Researcher: The site on this MafI family immunity protein mixes acidic side chains with exposed aromatic and aliphatic ones, mostly on helices. How does an antibody Fv cover the greasy patches without burying charges unpartnered?

The target is: MFANRIREFGKAFEGRLEPFLLEGALDYINFNEEPLAFEILCEHICEYDVQLSQTEYDEAIALAKHMGLDVLDVPYKHLTSLIV

The starting binder is: VH: EVQLVQSGAEVKKPGSSVKVSCKASGYTYIGEGMHWVRQAPGQGLEWIGEIWPSGRFSNYNQKFKDRATLTVDKSTSTAYMELSSLRSEDTAVYYCARLVYDLEGRTVNVIWGQGTLVTVSS VL: DIQMTQSPSSVSASVGDRVTITCKASQGISSLRAWYQQKPGKSPKLLIFAPYKLQSGVPSRFSDSGSGTDFTLTISSLQPEDFATYFCQQKYSSIYTFGGGTKVEIK

Here is the predicted structure of the unmutated complex.
Amino acid sequence: MFANRIREFGKAFEGRLEPFLLEGALDYINFNEEPLAFEILCEHICEYDVQLSQTEYDEAIALAKHMGLDVLDVPYKHLTSLIV
Amino acid sequence: EVQLVQSGAEVKKPGSSVKVSCKASGYTYIGEGMHWVRQAPGQGLEWIGEIWPSGRFSNYNQKFKDRATLTVDKSTSTAYMELSSLRSEDTAVYYCARLVYDLEGRTVNVIWGQGTLVTVSS
Amino acid sequence: DIQMTQSPSSVSASVGDRVTITCKASQGISSLRAWYQQKPGKSPKLLIFAPYKLQSGVPSRFSDSGSGTDFTLTISSLQPEDFATYFCQQKYSSIYTFGGGTKVEIK
């Protein structure tokens, strides 16, 4: 249900995150694991200190909430420190 | 090529602390954070926590959160695990481990250190 | 917290036998899972990283199956080098949990 939105969010990180990290995370969508794909993508963003715009941050939090993920949990709670 | 080399065995008294090091070498990319896992004699594996490559974020098993501290020194590519208030039941082999990606093969692996025996005895 | 129940705790088997090891997580969704092989005195070694990643150098006799909270490692035809202890692992909500282990011994 969230596949297109997660892929579109991920597209913003082309060139800012190594392709195999981005592709590896998004590939979980192909196994019907949309929440996992998003979790791993956000982990990679945090793990490599990828800076976020406010718009990118807002979309990440909106996606997490819509999927029923706890935005106060890891990795989502760490995203605030990446906003520039 | 990718190696994690840990510090040597330690003998500690109850109530003291131990700090185990894990030096990373020989790789060109990193997947996930550095994990710490222990194994008591004859027992299974127990996850202690992880610290991410930036050094800014750590996640801990609830059991260890008040006694374990994970750190990294990026200048030496070395991760550390410190466990305080040691008890006899903390006697175990302590491992560091990390997920790595092989860019050429587009595969994953988990690399483990050789283990560090920590013996806690009076 | 999430518990991992791994069964059996040990199995005695002969070369050529089919061996099945099962893990069950206490919570309803299993996200990322792995299987590790450990020989006495050695560090664990990644055997399978599931649900999707190919593992370089893993013999085809090893396979993972299952979904949700239940998953299984199968060794289709046991070889002498396969006598070891096997552990499952799950990642869920950034918490990693190991199963209790299965010792595969020569009969």

Modeller: Structures and outcomes here are all computed rather than measured, with binding inferred from modelled complexes. Numbering runs sequentially along each chain, without an antibody scheme.

Researcher: Summarise the effect of heavy-chain Arg56Val with light-chain Ser31Trp and Leu32Ile.

Modeller: Predicted binding is reduced, so the start remains the current lead. Heavy-chain Arg56 pairs with target Asp49, which valine cannot do, and light-chain Leu32 rests against target Tyr28. The variant has no reliable pose, and no single substitution can be blamed.

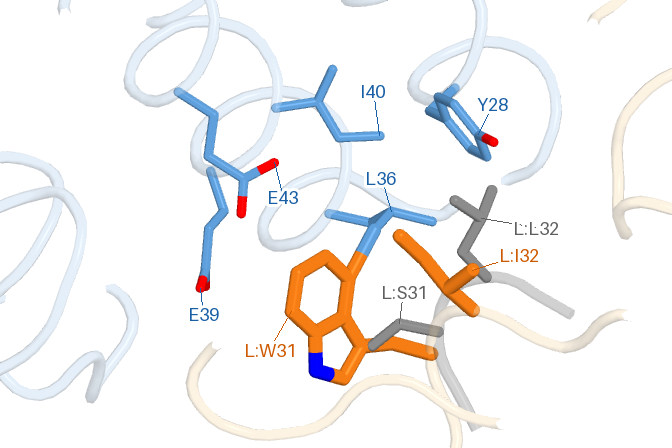
Light-chain Ser31Trp and Leu32Ile near target Tyr28 and Leu36, with old side chains gray, new ones orange and target residues blue. In every panel, a dashed line is a polar contact in that particular model; only those that persist from model to model count as bonds in the text.

Researcher: Should I prioritize heavy-chain Trp52Ala and Arg56Trp with light-chain Ser31Gly?

Modeller: No particular reason; predicted binding is about unchanged, and the lead stays. The pose shifts, and heavy-chain Trp56 covers much of Trp52's former patch, including target Cys46, Val74 and His78. One ring may compensate for the other, though the salt bridge to target Asp49 goes.

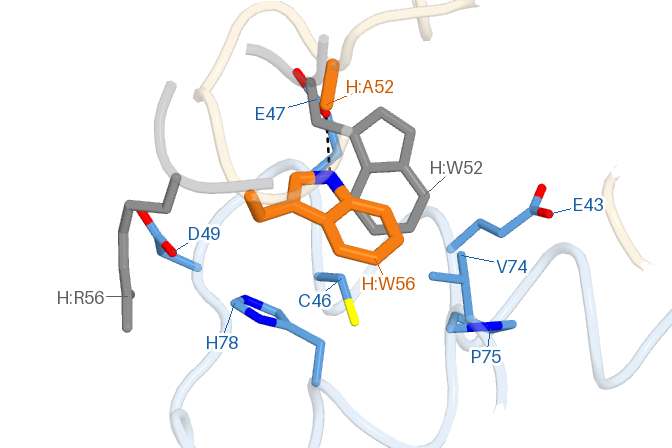
Heavy-chain Arg56Trp and Trp52Ala near target Cys46, Glu47 and His78.

Researcher: Report the expected outcome of heavy-chain Tyr101Leu.

Modeller: Likely greatly impaired. The tyrosine lies against target Phe20 and Leu21, while the variant cannot be placed confidently. In this background, the ring may help settle the pose.

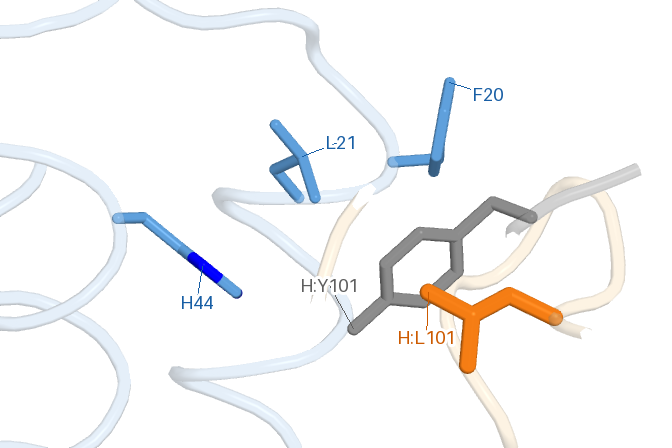
Heavy-chain Tyr101Leu near target Phe20, Leu21 and His44.

Researcher: Do heavy-chain Arg56Lys and Ser58Gly make the binder stick better?

Modeller: Yes, predicted binding improves, and both carry forward. Lysine keeps the salt bridge to target Asp49, while position 58 has no steady contact either way. Heavy-chain Arg106 gains a bridge to target Asp27, and heavy-chain Glu32 no longer crowds target Glu47. Better electrostatics may explain it, but neither substitution is isolated.

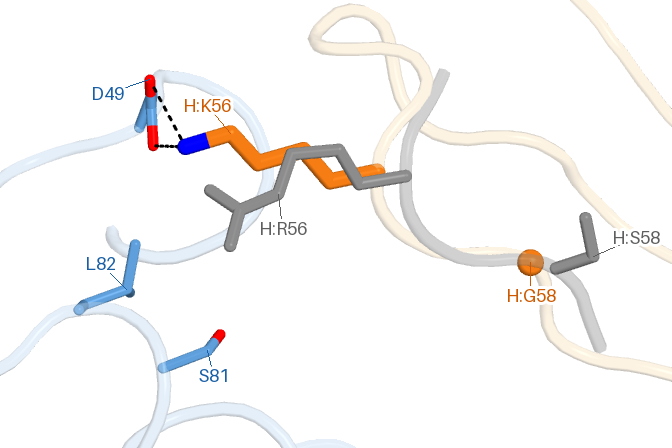
Heavy-chain Arg56Lys and Ser58Gly near target Asp49 and Ser81.

Researcher: Does light-chain Ile95Arg reduce affinity?

Modeller: No, predicted affinity increases, making this the current lead. Isoleucine has no steady partner, whereas arginine forms a salt bridge with target Asp73, plausibly the source of the gain. Hydrogen bonds also appear between heavy-chain Asn59 and target His78, and between the light-chain Ser93 backbone and target Glu39.

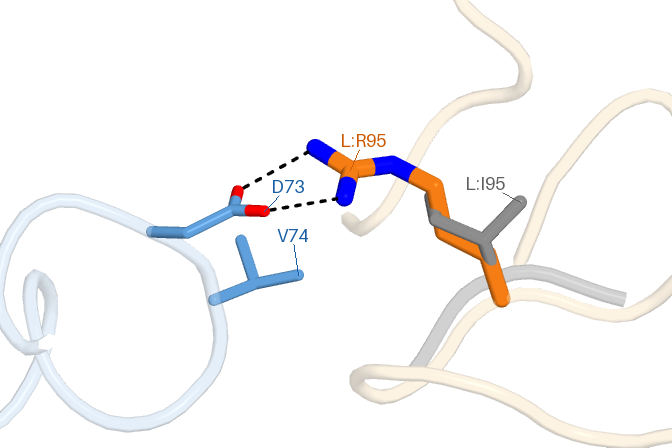
Light-chain Ile95Arg near target Asp73 and Val74.

Researcher: What is the consequence of heavy-chain Arg106Lys?

Modeller: Sharply reduced binding is predicted. In the current lead, arginine only grazes target Asp27, and lysine finds no steady partner. That hardly explains the drop, although both newly gained hydrogen bonds also disappear.

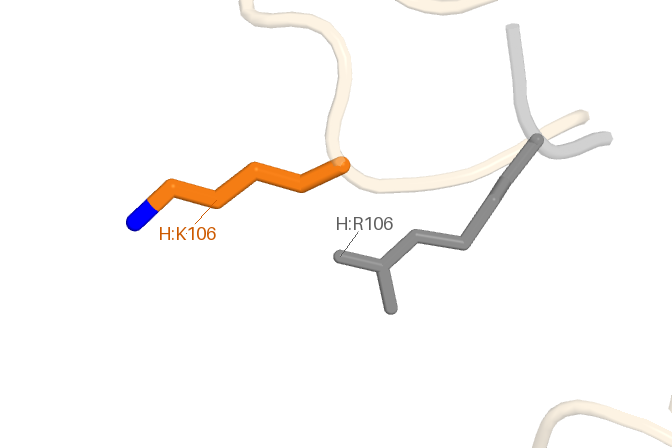
Heavy-chain Arg106Lys, with the old binder laid onto the new pose and no target residue close enough to draw.

Researcher: Is heavy-chain Gly33His worth prioritizing?

Modeller: No; predicted binding falls. Glycine just brushes target Glu47, while histidine presses against target Glu43 and Glu47 and hydrogen-bonds to the latter through its backbone. Bonds to target His78 and Glu39 are lost elsewhere, perhaps outweighing the added contact.

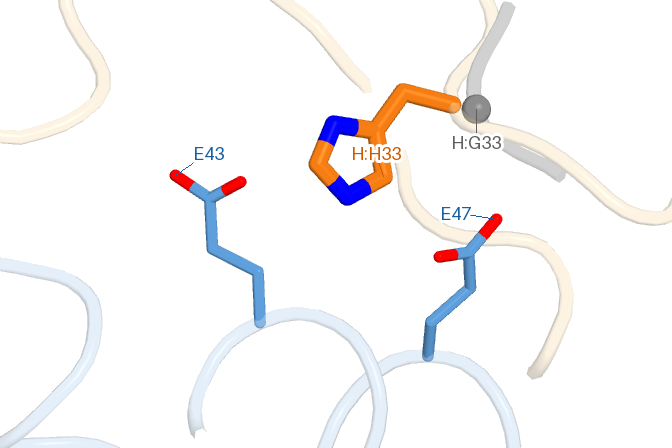
Heavy-chain Gly33His near target Glu43 and Glu47.

Researcher: What do you expect from heavy-chain Phe57Val and Gly105Gln with light-chain Ser93Tyr?

Modeller: Much weaker predicted binding, in a shifted pose. Valine gives up phenylalanine's contacts with target His78 and Leu82, and glutamine finds no steady partner. Tyrosine trades serine's hydrogen bonds to target Glu39, Asp73 and Val74 for packing elsewhere. Any of these could contribute.

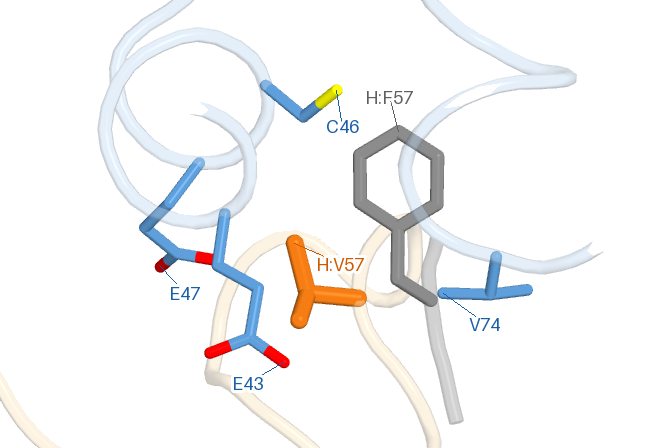
Heavy-chain Phe57Val near target Glu43, Cys46 and Glu47, with the old binder laid onto the new pose.

Researcher: Does light-chain Lys91Arg improve binding?

Modeller: No, modelled binding is far worse. Lysine pairs with target Glu43, and the arginine variant yields no trustworthy pose. Since the charge is conserved, side-chain size or shape probably matters too.

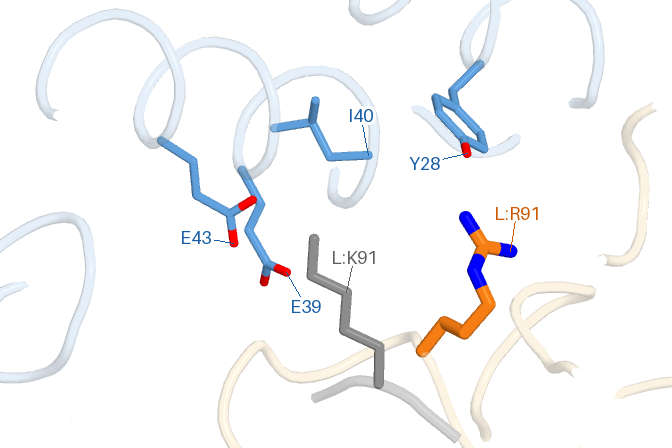
Light-chain Lys91Arg laid onto the earlier pose, near target Glu39 and Glu43.

Researcher: Do heavy-chain Tyr29Ile and light-chain Ser31Arg lower affinity?

Modeller: Yes, predicted affinity drops steeply. The serine hydrogen-bonds to target Glu33 through both backbone and side chain, while the tyrosine has no steady contact. Arginine might disrupt that close fit, but the pose is uncertain and either substitution could be responsible.

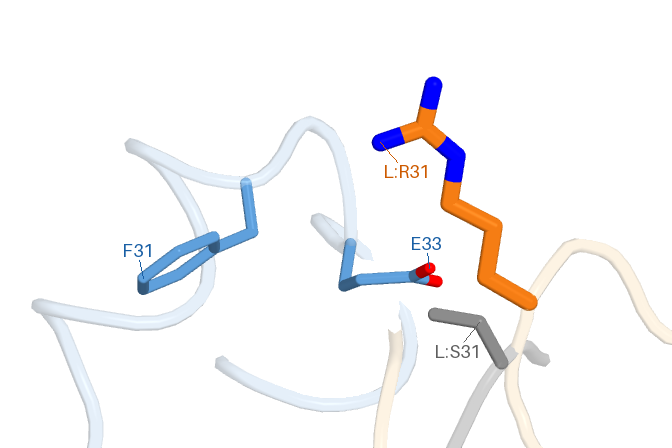
Light-chain Ser31Arg near target Phe31 and Glu33.

Researcher: Summarise what heavy-chain Ser54Tyr does.

Modeller: Predicted binding is essentially unaltered, so serine stays. Tyrosine turns glancing contacts into packing against target Tyr48 and Asp49, but light-chain Ser93 loses its backbone bond to target Glu39. The effects may cancel.

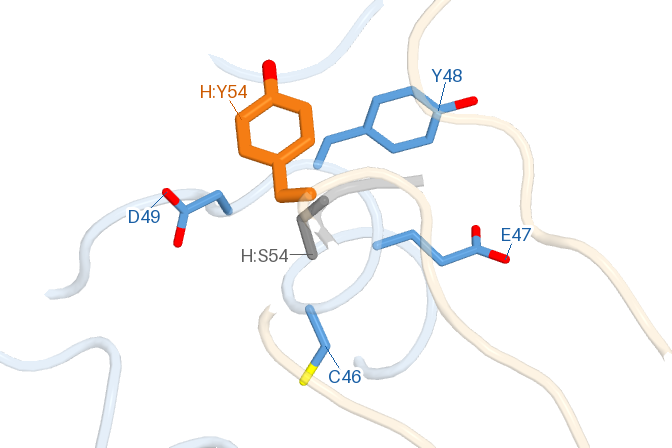
Heavy-chain Ser54Tyr near target Tyr48 and Asp49.

Researcher: Should I prioritize heavy-chain Trp52Tyr?

Modeller: Yes; predicted binding rises, and this becomes the current lead. The smaller ring keeps target Cys46 and Glu47 but releases Glu43 and His78, while heavy-chain Ile30 gains contact with target Tyr48. Tyrosine may let the neighbouring loops sit more comfortably.

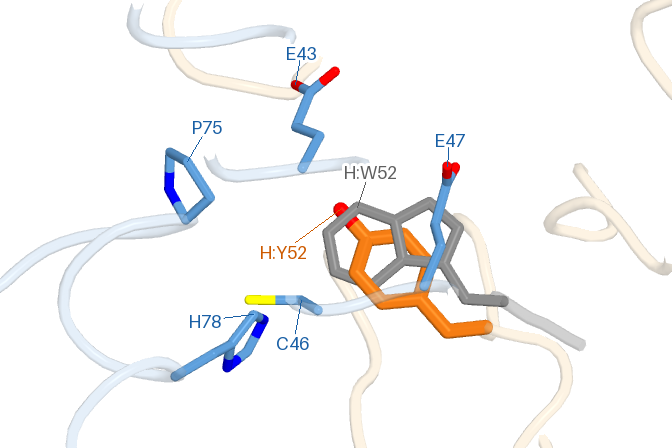
Heavy-chain Trp52Tyr near target Cys46, Glu47 and His78.

Researcher: How should light-chain Ser93Lys with Ser94Phe compare with that lead?

Modeller: Binding is expected to be severely impaired. Both serines bond to target Glu39 through their backbones, and Ser94 also bonds to target Glu43. Lysine barely reaches the target, and phenylalanine covers those acids without hydrogen bonding, which probably makes shedding their water costly.

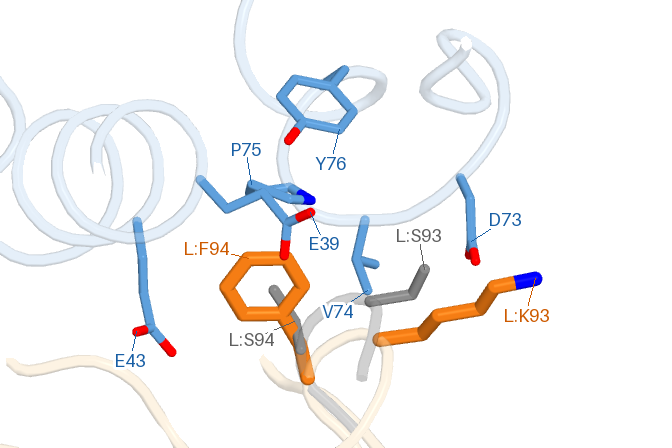
Light-chain Ser93Lys and Ser94Phe near target Glu39, Glu43 and Val74.

Researcher: Do heavy-chain Glu104Arg and light-chain Lys91Glu help it stick?

Modeller: No, computed binding is far worse, with no dependable pose. Heavy-chain Glu104 only skims the target, but light-chain Lys91 pairs with target Glu43. Reversing that charge plausibly brings repulsion, though the substitutions are not separated.

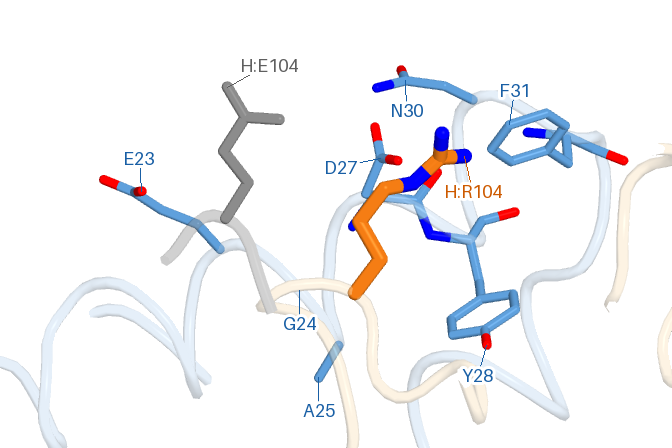
Heavy-chain Glu104Arg laid onto the earlier pose, near target Glu23, Gly24 and Asp27.

Researcher: Do heavy-chain Lys56Arg and Leu103Ile with light-chain Ser30His reduce affinity?

Modeller: Yes, predicted affinity falls substantially. Arginine retains the bridge to target Asp49, while isoleucine and histidine replace faint contacts with packing on target Phe20 and Pro35, respectively. However, light-chain Ser31, Leu32 and Pro51 lose contacts with target Glu33, Tyr28 and Phe31, suggesting a poorer light-chain fit.

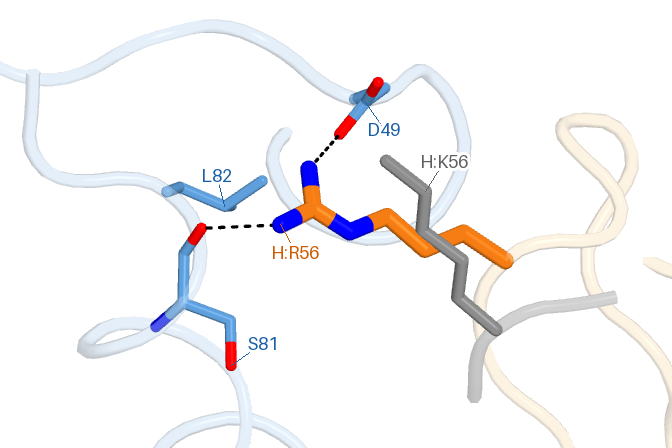
Heavy-chain Lys56Arg near target Asp49, Ser81 and Leu82.

Researcher: What follows from heavy-chain Lys56Glu and Gly105Arg with light-chain Ser93Gly?

Modeller: Greatly reduced predicted binding. Glutamate forfeits the salt bridge to target Asp49, arginine finds no steady partner, and glycine loses the backbone bond to target Glu39. Both losses probably contribute.

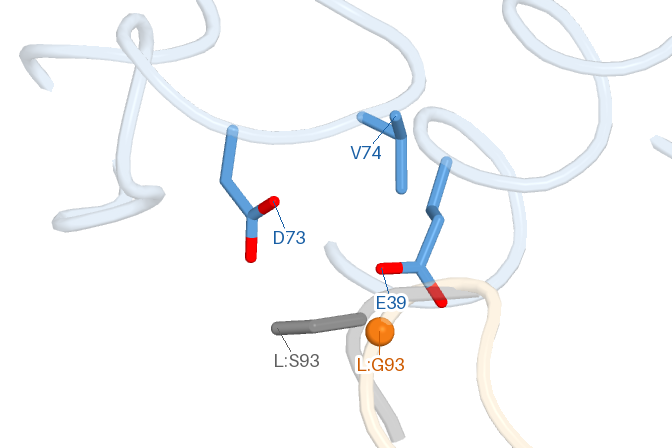
Light-chain Ser93Gly near target Glu39, Asp73 and Val74.

Researcher: Does heavy-chain Gly58Tyr deserve priority?

Modeller: No; modelled binding falls. Glycine lightly touches target His78, tyrosine makes no steady contact, and neighbouring heavy-chain Phe57 loses target Ser81. Glycine's flexibility may help position that ring.

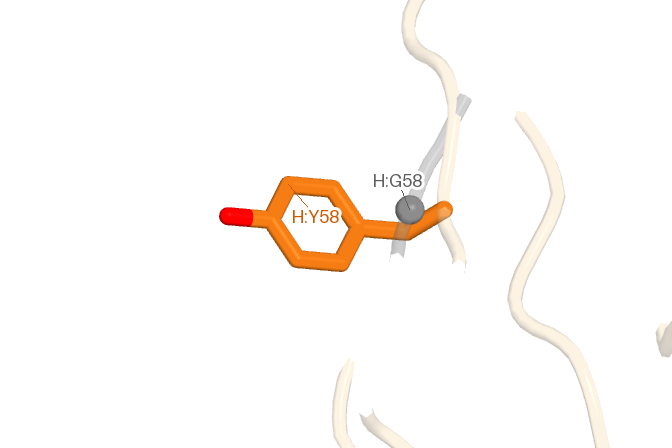
Heavy-chain Gly58Tyr, with no target residue close enough to draw.

Researcher: Report the expected outcome of heavy-chain Gly31Tyr, Glu32Leu and Tyr101Leu.

Modeller: Predicted binding improves, and all three carry forward. Heavy-chain position 31 goes from grazing target Tyr48 to bonding with it through the backbone. Heavy-chain Leu32 makes only light contact but removes a negative charge near target Glu47, and Leu101 keeps the packing on target Phe20. Tyr101Leu alone fares badly in the starting binder, so its effect appears to depend on context.

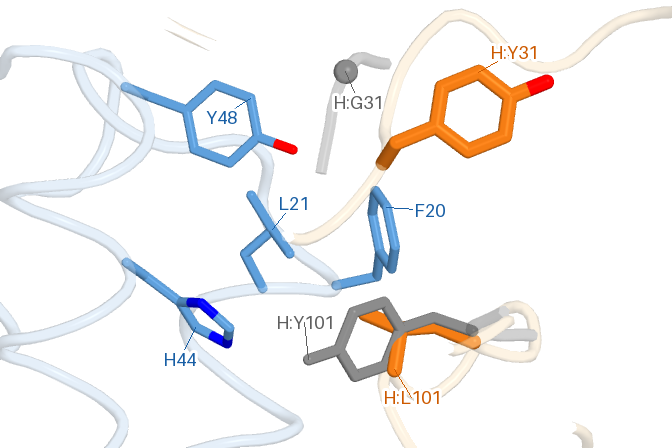
Heavy-chain Tyr101Leu and Gly31Tyr near target Phe20 and Tyr48.

Researcher: Which design ranks best overall?

Modeller: That last variant, which has a confident modelled interface and is predicted to bind far better than the start. It carries heavy-chain Gly31Tyr, Glu32Leu, Trp52Tyr, Arg56Lys, Ser58Gly and Tyr101Leu, plus light-chain Ile95Arg.

Its sequence is: VH: EVQLVQSGAEVKKPGSSVKVSCKASGYTYIYLGMHWVRQAPGQGLEWIGEIYPSGKFGNYNQKFKDRATLTVDKSTSTAYMELSSLRSEDTAVYYCARLVLDLEGRTVNVIWGQGTLVTVSS VL: DIQMTQSPSSVSASVGDRVTITCKASQGISSLRAWYQQKPGKSPKLLIFAPYKLQSGVPSRFSDSGSGTDFTLTISSLQPEDFATYFCQQKYSSRYTFGGGTKVEIK

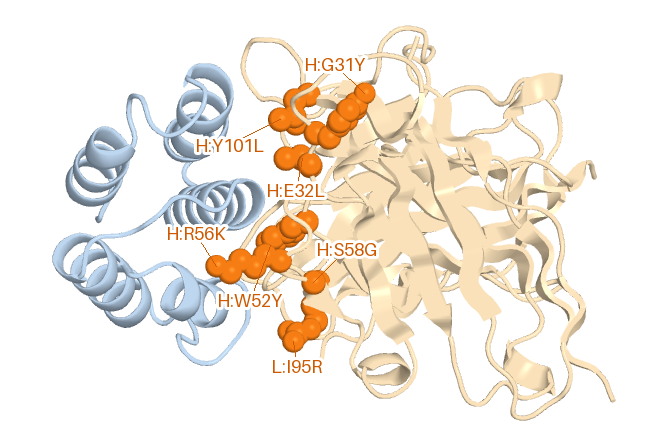
The final complex, with the target pale blue, the binder pale orange and side chains differing from the start as orange spheres.

Researcher: What does this target want from a binder?

Modeller: The predictions favor precisely placed positive charges: light-chain Lys91 against target Glu39 and Glu43, light-chain Arg95 against target Asp73, and heavy-chain Lys56 against target Asp49. They also favor small hydrogen-bonding serines at light-chain positions 31, 93 and 94, although those are only varied alongside other substitutions.

For packing, they favor heavy-chain Tyr52 and Phe57 around target Cys46, a hydrophobic heavy-chain residue 101 on target Phe20, and light-chain Leu32, Pro51 and Tyr52 around target Tyr28. They argue against acids facing acids, bulk at heavy-chain positions 33 and 58, and treating lysine and arginine as interchangeable.